The starting design is an 89-residue helical minibinder that rests its first and third helices against an acylphosphatase from Obtectomera. All structures and binding effects described here are computed rather than measured, and may be mistaken.

The target sequence is: MMAVNKVNSVTADFEVFGKVQGVFFRKFTQKKALELGLKGWVMNTAQGTVIGQLQGPSTAVDDMKLWLQKVGSPKSKIEKAAFRNEGNIKCCAFRTFEIRK

The starting binder sequence is: GEAERQAAIDKLGQEMTDLAEKKADEAIEAKRKLGDSEAVEAEHEKITKELEAEYRKAAEKYLDVLGPDKVEELIQEYLALFRMFQASL

Predicted structure:
Amino acid sequence: MMAVNKVNSVTADFEVFGKVQGVFFRKFTQKKALELGLKGWVMNTAQGTVIGQLQGPSTAVDDMKLWLQKVGSPKSKIEKAAFRNEGNIKCCAFRTFEIRK
Amino acid sequence: GEAERQAAIDKLGQEMTDLAEKKADEAIEAKRKLGDSEAVEAEHEKITKELEAEYRKAAEKYLDVLGPDKVEELIQEYLALFRMFQASL
């Protein structure tokens, strides 16, 4: 299928478990997402995890998923990353990638 | 007690993280404006020193609960994280 005028844009919600708070994880996540051209948001939860949404080209979302699973911030210790609510989208709901409080 | 002390560590850590996130935006902008010039290193050091001052101000109300040694340890730990972020730019 030729989708020249339809960007392969997807959405995914994420939750990252492990030592992921207090290690600048949100800021490194924002930096990585912006480098990949992704939109969305990230925040800490009361349960000690990091959650958010990723939106953008499918290849960039796949790269970000791998980063959230395997890399993270330098002092983080990622136990797992879970992804939910994945699907195709026509328009990103966000203008940038922001840290929510 | 131990619960009170841990709560203070968590609260101060959150306050310092929030301060660092604002300063990180300044560090990003300095890198964009100055590129790979020697000026960026000087600007990043200035930003780090400003953040340290803000950390010390935020930590003042926790000195009684945590003591000066623990406060200094936390400040240095969070500054090290911020320097790692700057180095990644």

The binder's helix 1 presents acidic side chains to a basic patch: Asp18 and Glu21 form salt bridges with target Arg26 and Lys101, and Asp25 pairs with target Lys27. Helix 3 offers a mostly nonpolar face, with Leu81, Phe82, Met84 and Phe85 lying across target Val23, Phe24, Phe28, Pro74 and nearby lysines. This design is the first baseline, meaning the best design so far, on which each step is built and against which it is judged.

The first step, S88Y near the end of helix 3, makes predicted binding much weaker. Ser88 has a backbone hydrogen bond with target Lys31, whereas the tyrosine lies against target Phe28. Over on helix 1, Asp18 loses its salt bridge to target Arg26 and Glu21 leaves target Phe24, which suggests that accommodating the ring shifts the whole binder.

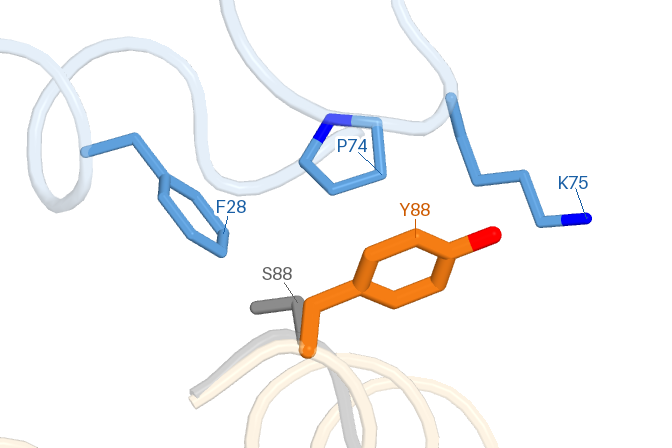
S88Y beside target Phe28, Pro74 and Lys75, with the old binder laid onto the new pose, the old side chain gray, the new one orange and target residues blue. Throughout, dashed lines are the polar contacts of just the one model drawn; some don't hold up in repeat predictions, and the text doesn't count them.

Q14F and A20W, made together in helix 1, are predicted to be severely damaging. Gln14 only grazes target Arg26 and Asn44, while Ala20 sits against target Phe24. The variant cannot be placed reliably on the target, so its contacts are unknown. Tryptophan may be too large for the alanine's space, but the substitutions are not tested separately.

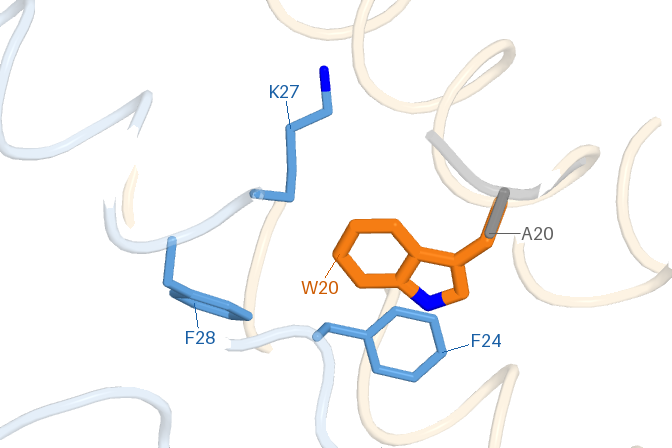
A20W with target Phe24, Lys27 and Phe28.

The combination of A20M, A24Q and M84I underperforms badly in silico. In the baseline, Ala20 touches target Phe24, Ala24 touches target Lys27, and Met84 touches target Pro74. Again no dependable pose emerges. Longer side chains in place of the alanines could hold helix 1 away from the surface, though the branched isoleucine might also fit poorly.

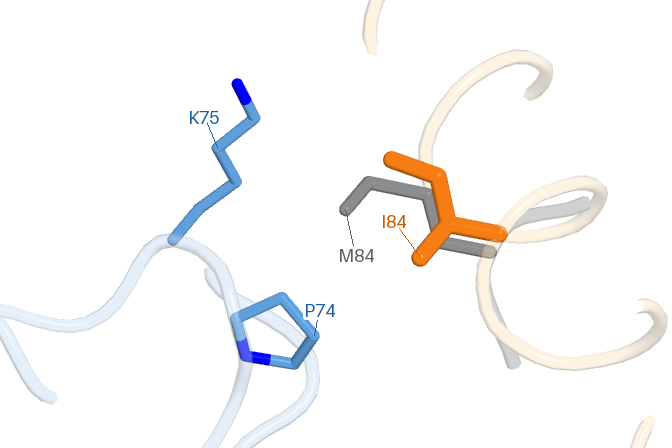
M84I near target Pro74 and Lys75, with the variant laid onto the earlier design's pose.

With G13E in helix 1, computed binding goes up. Gly13 has no lasting contact with the target, but the glutamate reaches target Lys19 and forms a salt bridge. Binder Thr17 also gains packing and a hydrogen bond at the backbone of target Gly22, and binder Leu81 meets target Phe24, although the Ser88 bond to target Lys31 is lost. The new charge pair plausibly steadies this end of the helix against the target loop. This variant becomes the baseline.

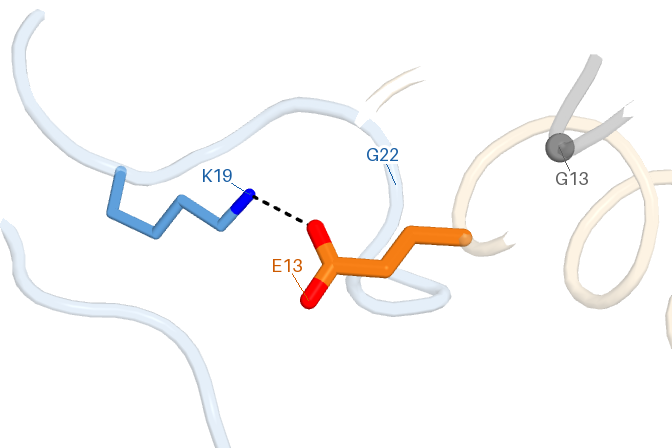
G13E with target Lys19 and Gly22.

The next step joins Q14N, T17D and A80E, and it outperforms the baseline in silico. Like the threonine, Asp17 lies against target Gly22 and Phe24, but its hydrogen bond goes to the backbone of Phe24, and it adds a salt bridge to target Arg26. A carboxylate suits a site where loop backbone and an arginine come together. Asn14 merely brushes the loop, and Glu80 in helix 3 has no stable partner on the target. Elsewhere, binder Glu21 gains packing against target Ile99 and Ser88 recovers its hydrogen bond, while Leu81 leaves target Phe28. The step cannot apportion credit, and all three substitutions are carried forward.

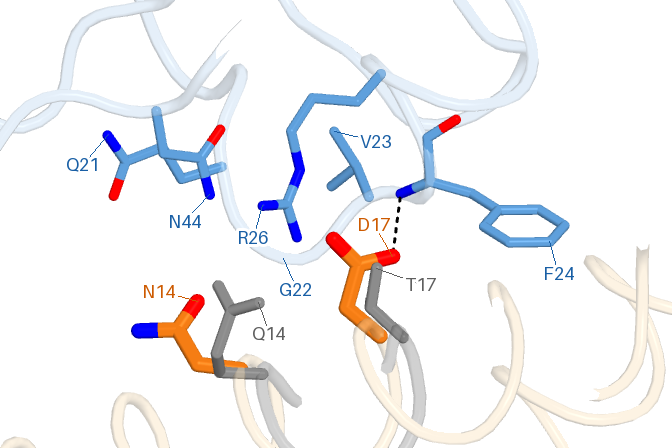
T17D and Q14N beside the target loop from Gln21 to Phe24, with Arg26 and Asn44.

L19I in helix 1 and E41R in helix 2 are together predicted to be harmless, with no benefit. Neither position engages the target before or after. Binder Leu81 regains target Phe28 to no evident effect, and the baseline stands.

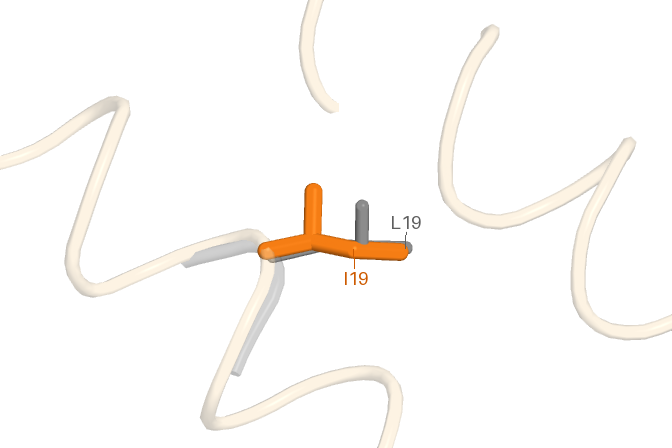
L19I, with no target residue close enough to be drawn.

Under the reversion D17T, predicted binding is weaker. Threonine still touches target Gly22 and Phe24 and hydrogen-bonds to the loop backbone, but it cannot form the salt bridge with target Arg26. Binder Glu21 also loses target Ile99. Because Asn14 and Glu80 remain, this step isolates Asp17 as a contributor to the earlier gain, probably through its charge.

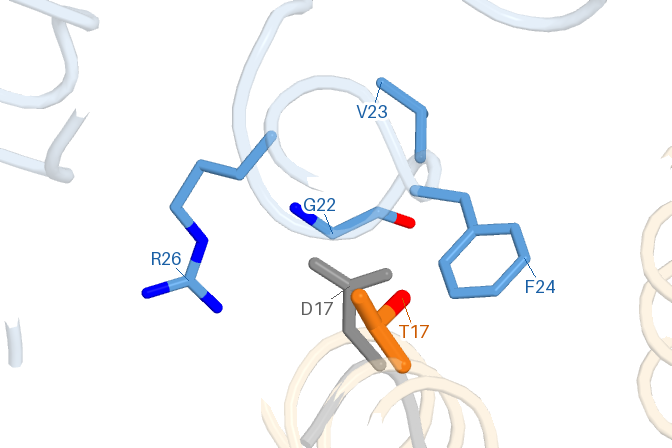
D17T with target Gly22, Val23, Phe24 and Arg26.

Y78W in helix 3 leaves computed binding about level. Tyr78 rests on target Gly22 and hydrogen-bonds to its backbone. Tryptophan gives up that bond and spreads across target Gly22, Val23 and Phe24. Binder Asp17 gains a hydrogen bond to the Val23 backbone, while Leu81 loses its contact with that residue. The exchanges appear to cancel, and the substitution is not adopted at this step.

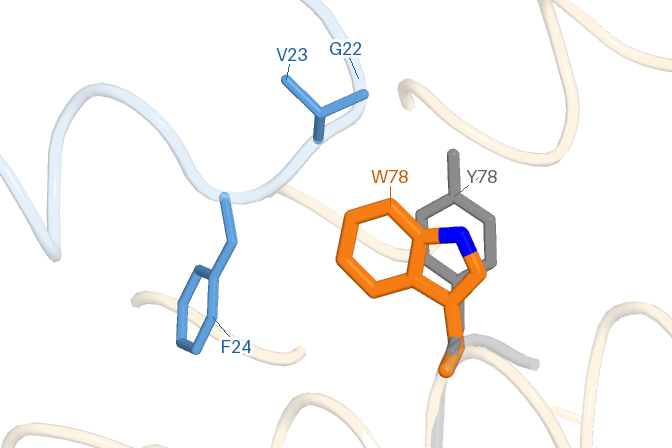
Y78W with target Gly22, Val23 and Phe24.

L34G is predicted to be tolerated, leaving binding much as it was. This helix 1 position lies outside the interface, and no contact changes. Glycine usually destabilizes a helix, but no such cost shows in the prediction. The baseline keeps Leu34.

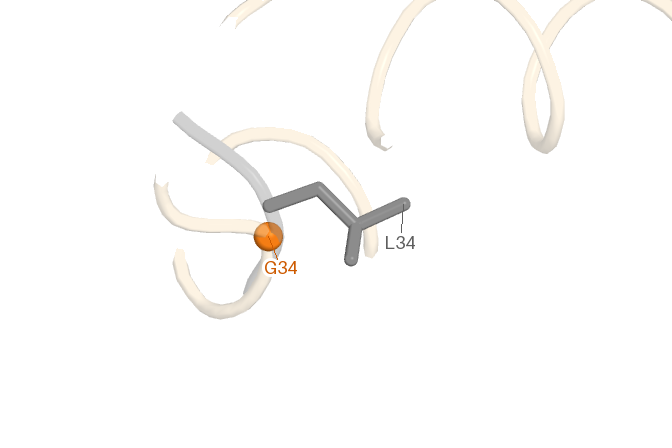
L34G, with no target residue near enough to appear.

At the binder's C-terminus, L89Q makes no appreciable difference in silico. Both leucine and glutamine lean on target Lys31, so that contact seems not to need a fully nonpolar side chain. Binder Asp17 again picks up the backbone of target Val23, and the baseline is unchanged.

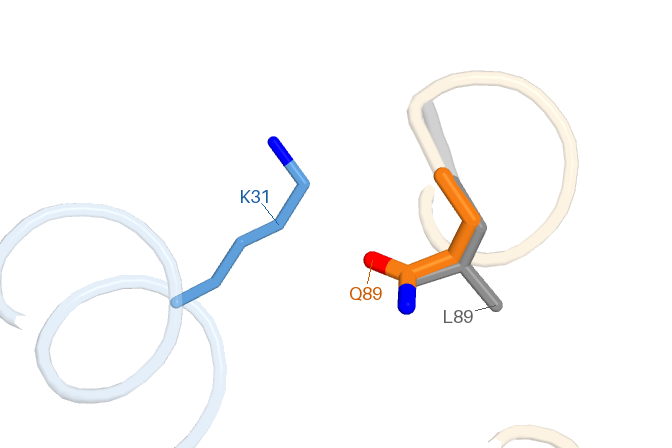
L89Q with target Lys31.

When E21F, F82R and M84Y are made together, computed binding goes down. Phe21 touches the same target residues as Glu21 but forfeits the salt bridges to Arg26 and Lys101, and binder Asp18 also loses Lys101. Arg82 scarcely reaches target Phe24, against which Phe82 packs, and Tyr84 gives up the methionine's contact with target Pro74. Binder Glu13 and Asp17 gain loop contacts, apparently too little to compensate. Any of the three substitutions could be responsible.

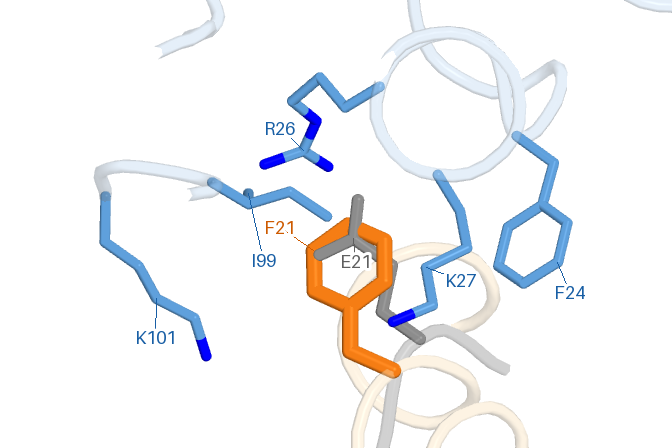
E21F among target Phe24, Arg26, Lys27, Ile99 and Lys101.

F85L in helix 3 is predicted to be very harmful. The Phe85 ring lies among target Phe24, Lys27, Phe28 and Lys31, whereas leucine reaches only Lys27 and Phe28. Surrounding contacts rearrange: binder Glu21 leaves target Phe24, Leu81 trades target Val23 for Phe28, and Ser88 loses its hydrogen bond. A new salt bridge from binder Asp10 to target Lys19 does not rescue the variant. The site seems to need the breadth of an aromatic ring as well as its hydrophobicity.

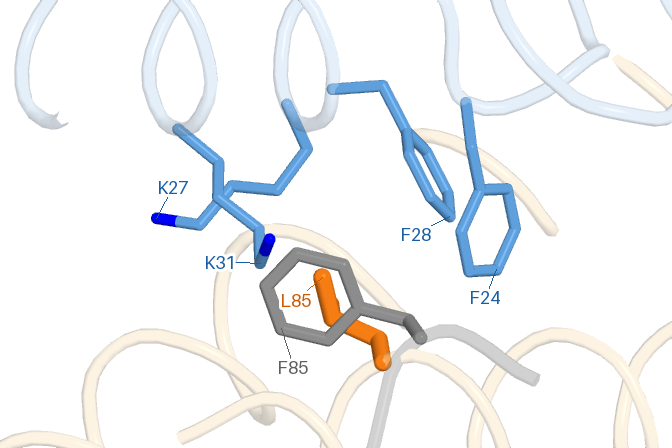
F85L with target Phe24, Lys27, Phe28 and Lys31.

Predicted binding is far weaker with D17G. Glycine retains none of the aspartate's hold on the target loop or on Arg26. The loss spreads along helix 1, as Asp18 and Glu21 both part from target Lys101 and Glu21 also leaves target Ile99. Asp17 therefore appears to help position its neighbors, although glycine's flexibility may add to the damage.

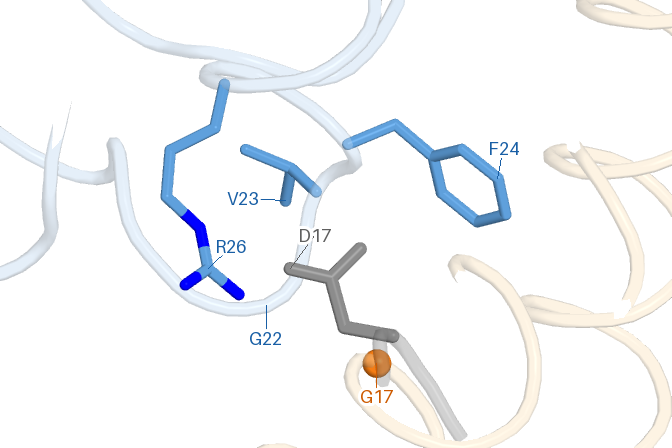
D17G with target Gly22, Val23, Phe24 and Arg26.

The pair D17L and D18N underperforms by a wide margin in silico. Leu17 still packs against target Gly22 and Phe24, but offers neither a hydrogen bond nor a charge. Asn18 keeps a hydrogen bond to target Lys101 in place of the salt bridges to Arg26 and Lys101. Binder Tyr78 and Leu81 also lose some packing on the loop. Filling this space without supplying negative charge seems insufficient.

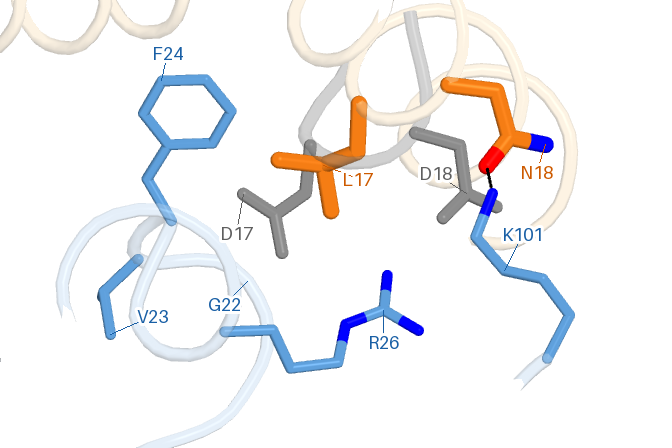
D17L and D18N with target Gly22, Val23, Phe24, Arg26 and Lys101.

The charge reversal D18K is predicted to be damaging. Where the aspartate pairs with target Arg26 and Lys101, the lysine only skims Arg26, as would be expected of a positive side chain facing a positive patch. Asp18 stays in the baseline.

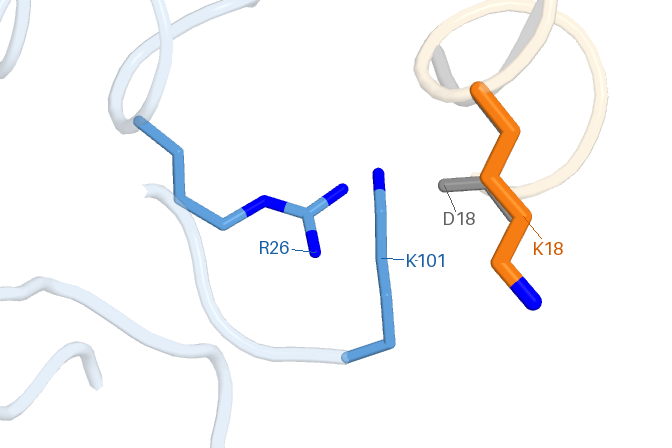
D18K with target Arg26 and Lys101.

Combining L34G with Y78W leaves predicted binding essentially unchanged. Gly34 remains clear of the target, and Trp78 again covers target Gly22, Val23 and Phe24. Binder Asp17 gains its bond to the Val23 backbone, but Glu21, Leu81 and Ser88 lose contact with target Phe24, Val23 and Lys31, respectively. The pair is not carried forward.

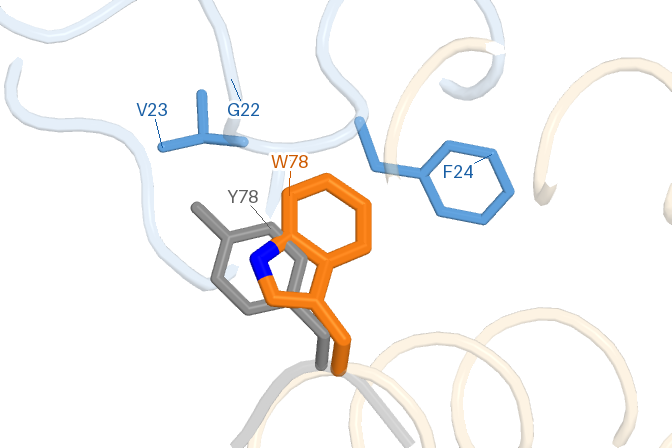
Y78W beside target Gly22, Val23 and Phe24.

D18E with E80D performs on a par with the baseline in silico. Glu18 preserves the salt bridges to target Arg26 and Lys101 and adds packing against the lysine, while position 80 stays off the target. Set beside the lysine variant, this suggests that charge matters more than length at position 18. The baseline is retained.

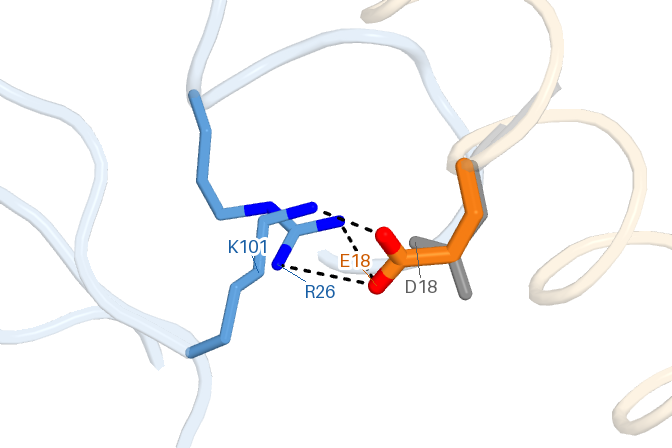
D18E with target Arg26 and Lys101.

Y55L together with Y78W is predicted to be advantageous. Trp78 replaces the tyrosine's hydrogen bond with broader packing over target Gly22, Val23 and Phe24, and binder Asp17 adds the Val23 backbone as a partner. This time binder Leu81 keeps its own contact with Val23. Position 55, in helix 2, has no steady target contact as either residue, so its role is not explained by direct contacts. Since Y78W alone is neutral, Leu55 may adjust the binder's internal packing to suit the tryptophan, or it may help independently. Both substitutions enter the baseline.

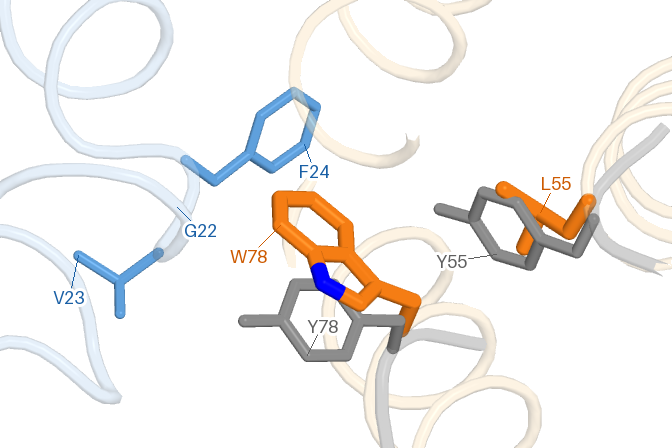
Y78W and Y55L, with target Gly22, Val23 and Phe24.

With N14Q, D17S and W78Y, computed binding goes down sharply. In the baseline, Asn14 hydrogen-bonds to the backbone of target Gly22, and Asp17 bonds to the backbone of target Gly22, Val23 and Phe24 while pairing with Arg26. Gln14 makes no lasting contact, Ser17 merely touches Gly22, and Tyr78 returns to its narrower hold on Gly22. Binder Asp18 and Glu21 also lose target Lys101. The resemblance to D17G points toward the missing aspartate, though this step does not isolate it.

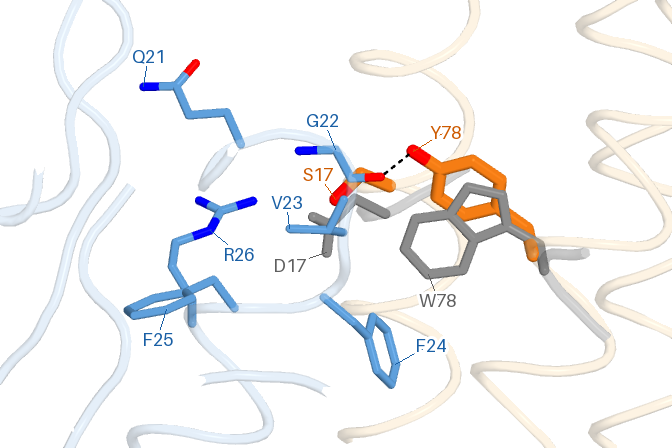
D17S and W78Y beside the target segment from Gln21 to Arg26.

The best design overall carries G13E, Q14N, T17D, Y55L, Y78W and A80E. Its predicted binding is far stronger than that of the starting design, and its interface is modelled with confidence.

Its sequence is: GEAERQAAIDKLENEMDDLAEKKADEAIEAKRKLGDSEAVEAEHEKITKELEAELRKAAEKYLDVLGPDKVEELIQEWLELFRMFQASL

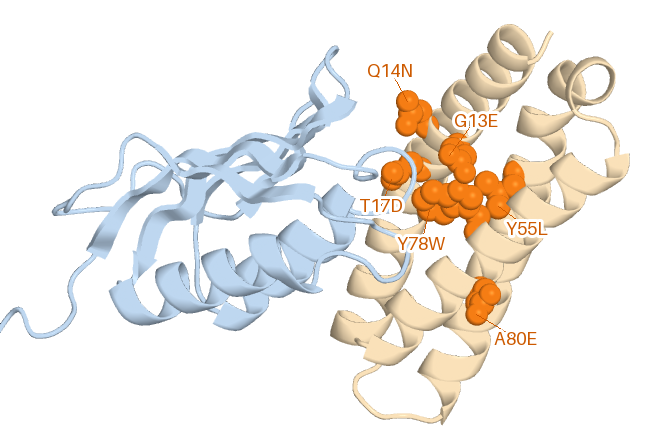
The whole final complex, with the target pale blue, the binder pale orange and the side chains that differ from the start shown as orange spheres.

Against this target, the predictions favor an acidic helix alongside a nonpolar one. Binder position 17 does best with aspartate, which engages both the backbone of the target's Gly22 to Phe24 loop and Arg26. Around it, binder Glu13 pairs with target Lys19, an aspartate or glutamate at 18 joins Glu21 in pairing with target Arg26 and Lys101, and Asp25 meets target Lys27. On helix 3, the predictions favor an aromatic Phe85 against target Phe24 and Phe28, supported by the binder's nonpolar Leu81, Phe82 and Met84. Trp78 is part of a gain only in the company of Leu55.

The predictions disfavor removing or reversing the negative charge at binder positions 17 and 18, shrinking Phe85 to leucine, and placing a bulky ring at 88. Enlarging Ala20 or Ala24, or replacing Glu21, Phe82 or Met84, also looks risky, although that evidence comes only from combined substitutions.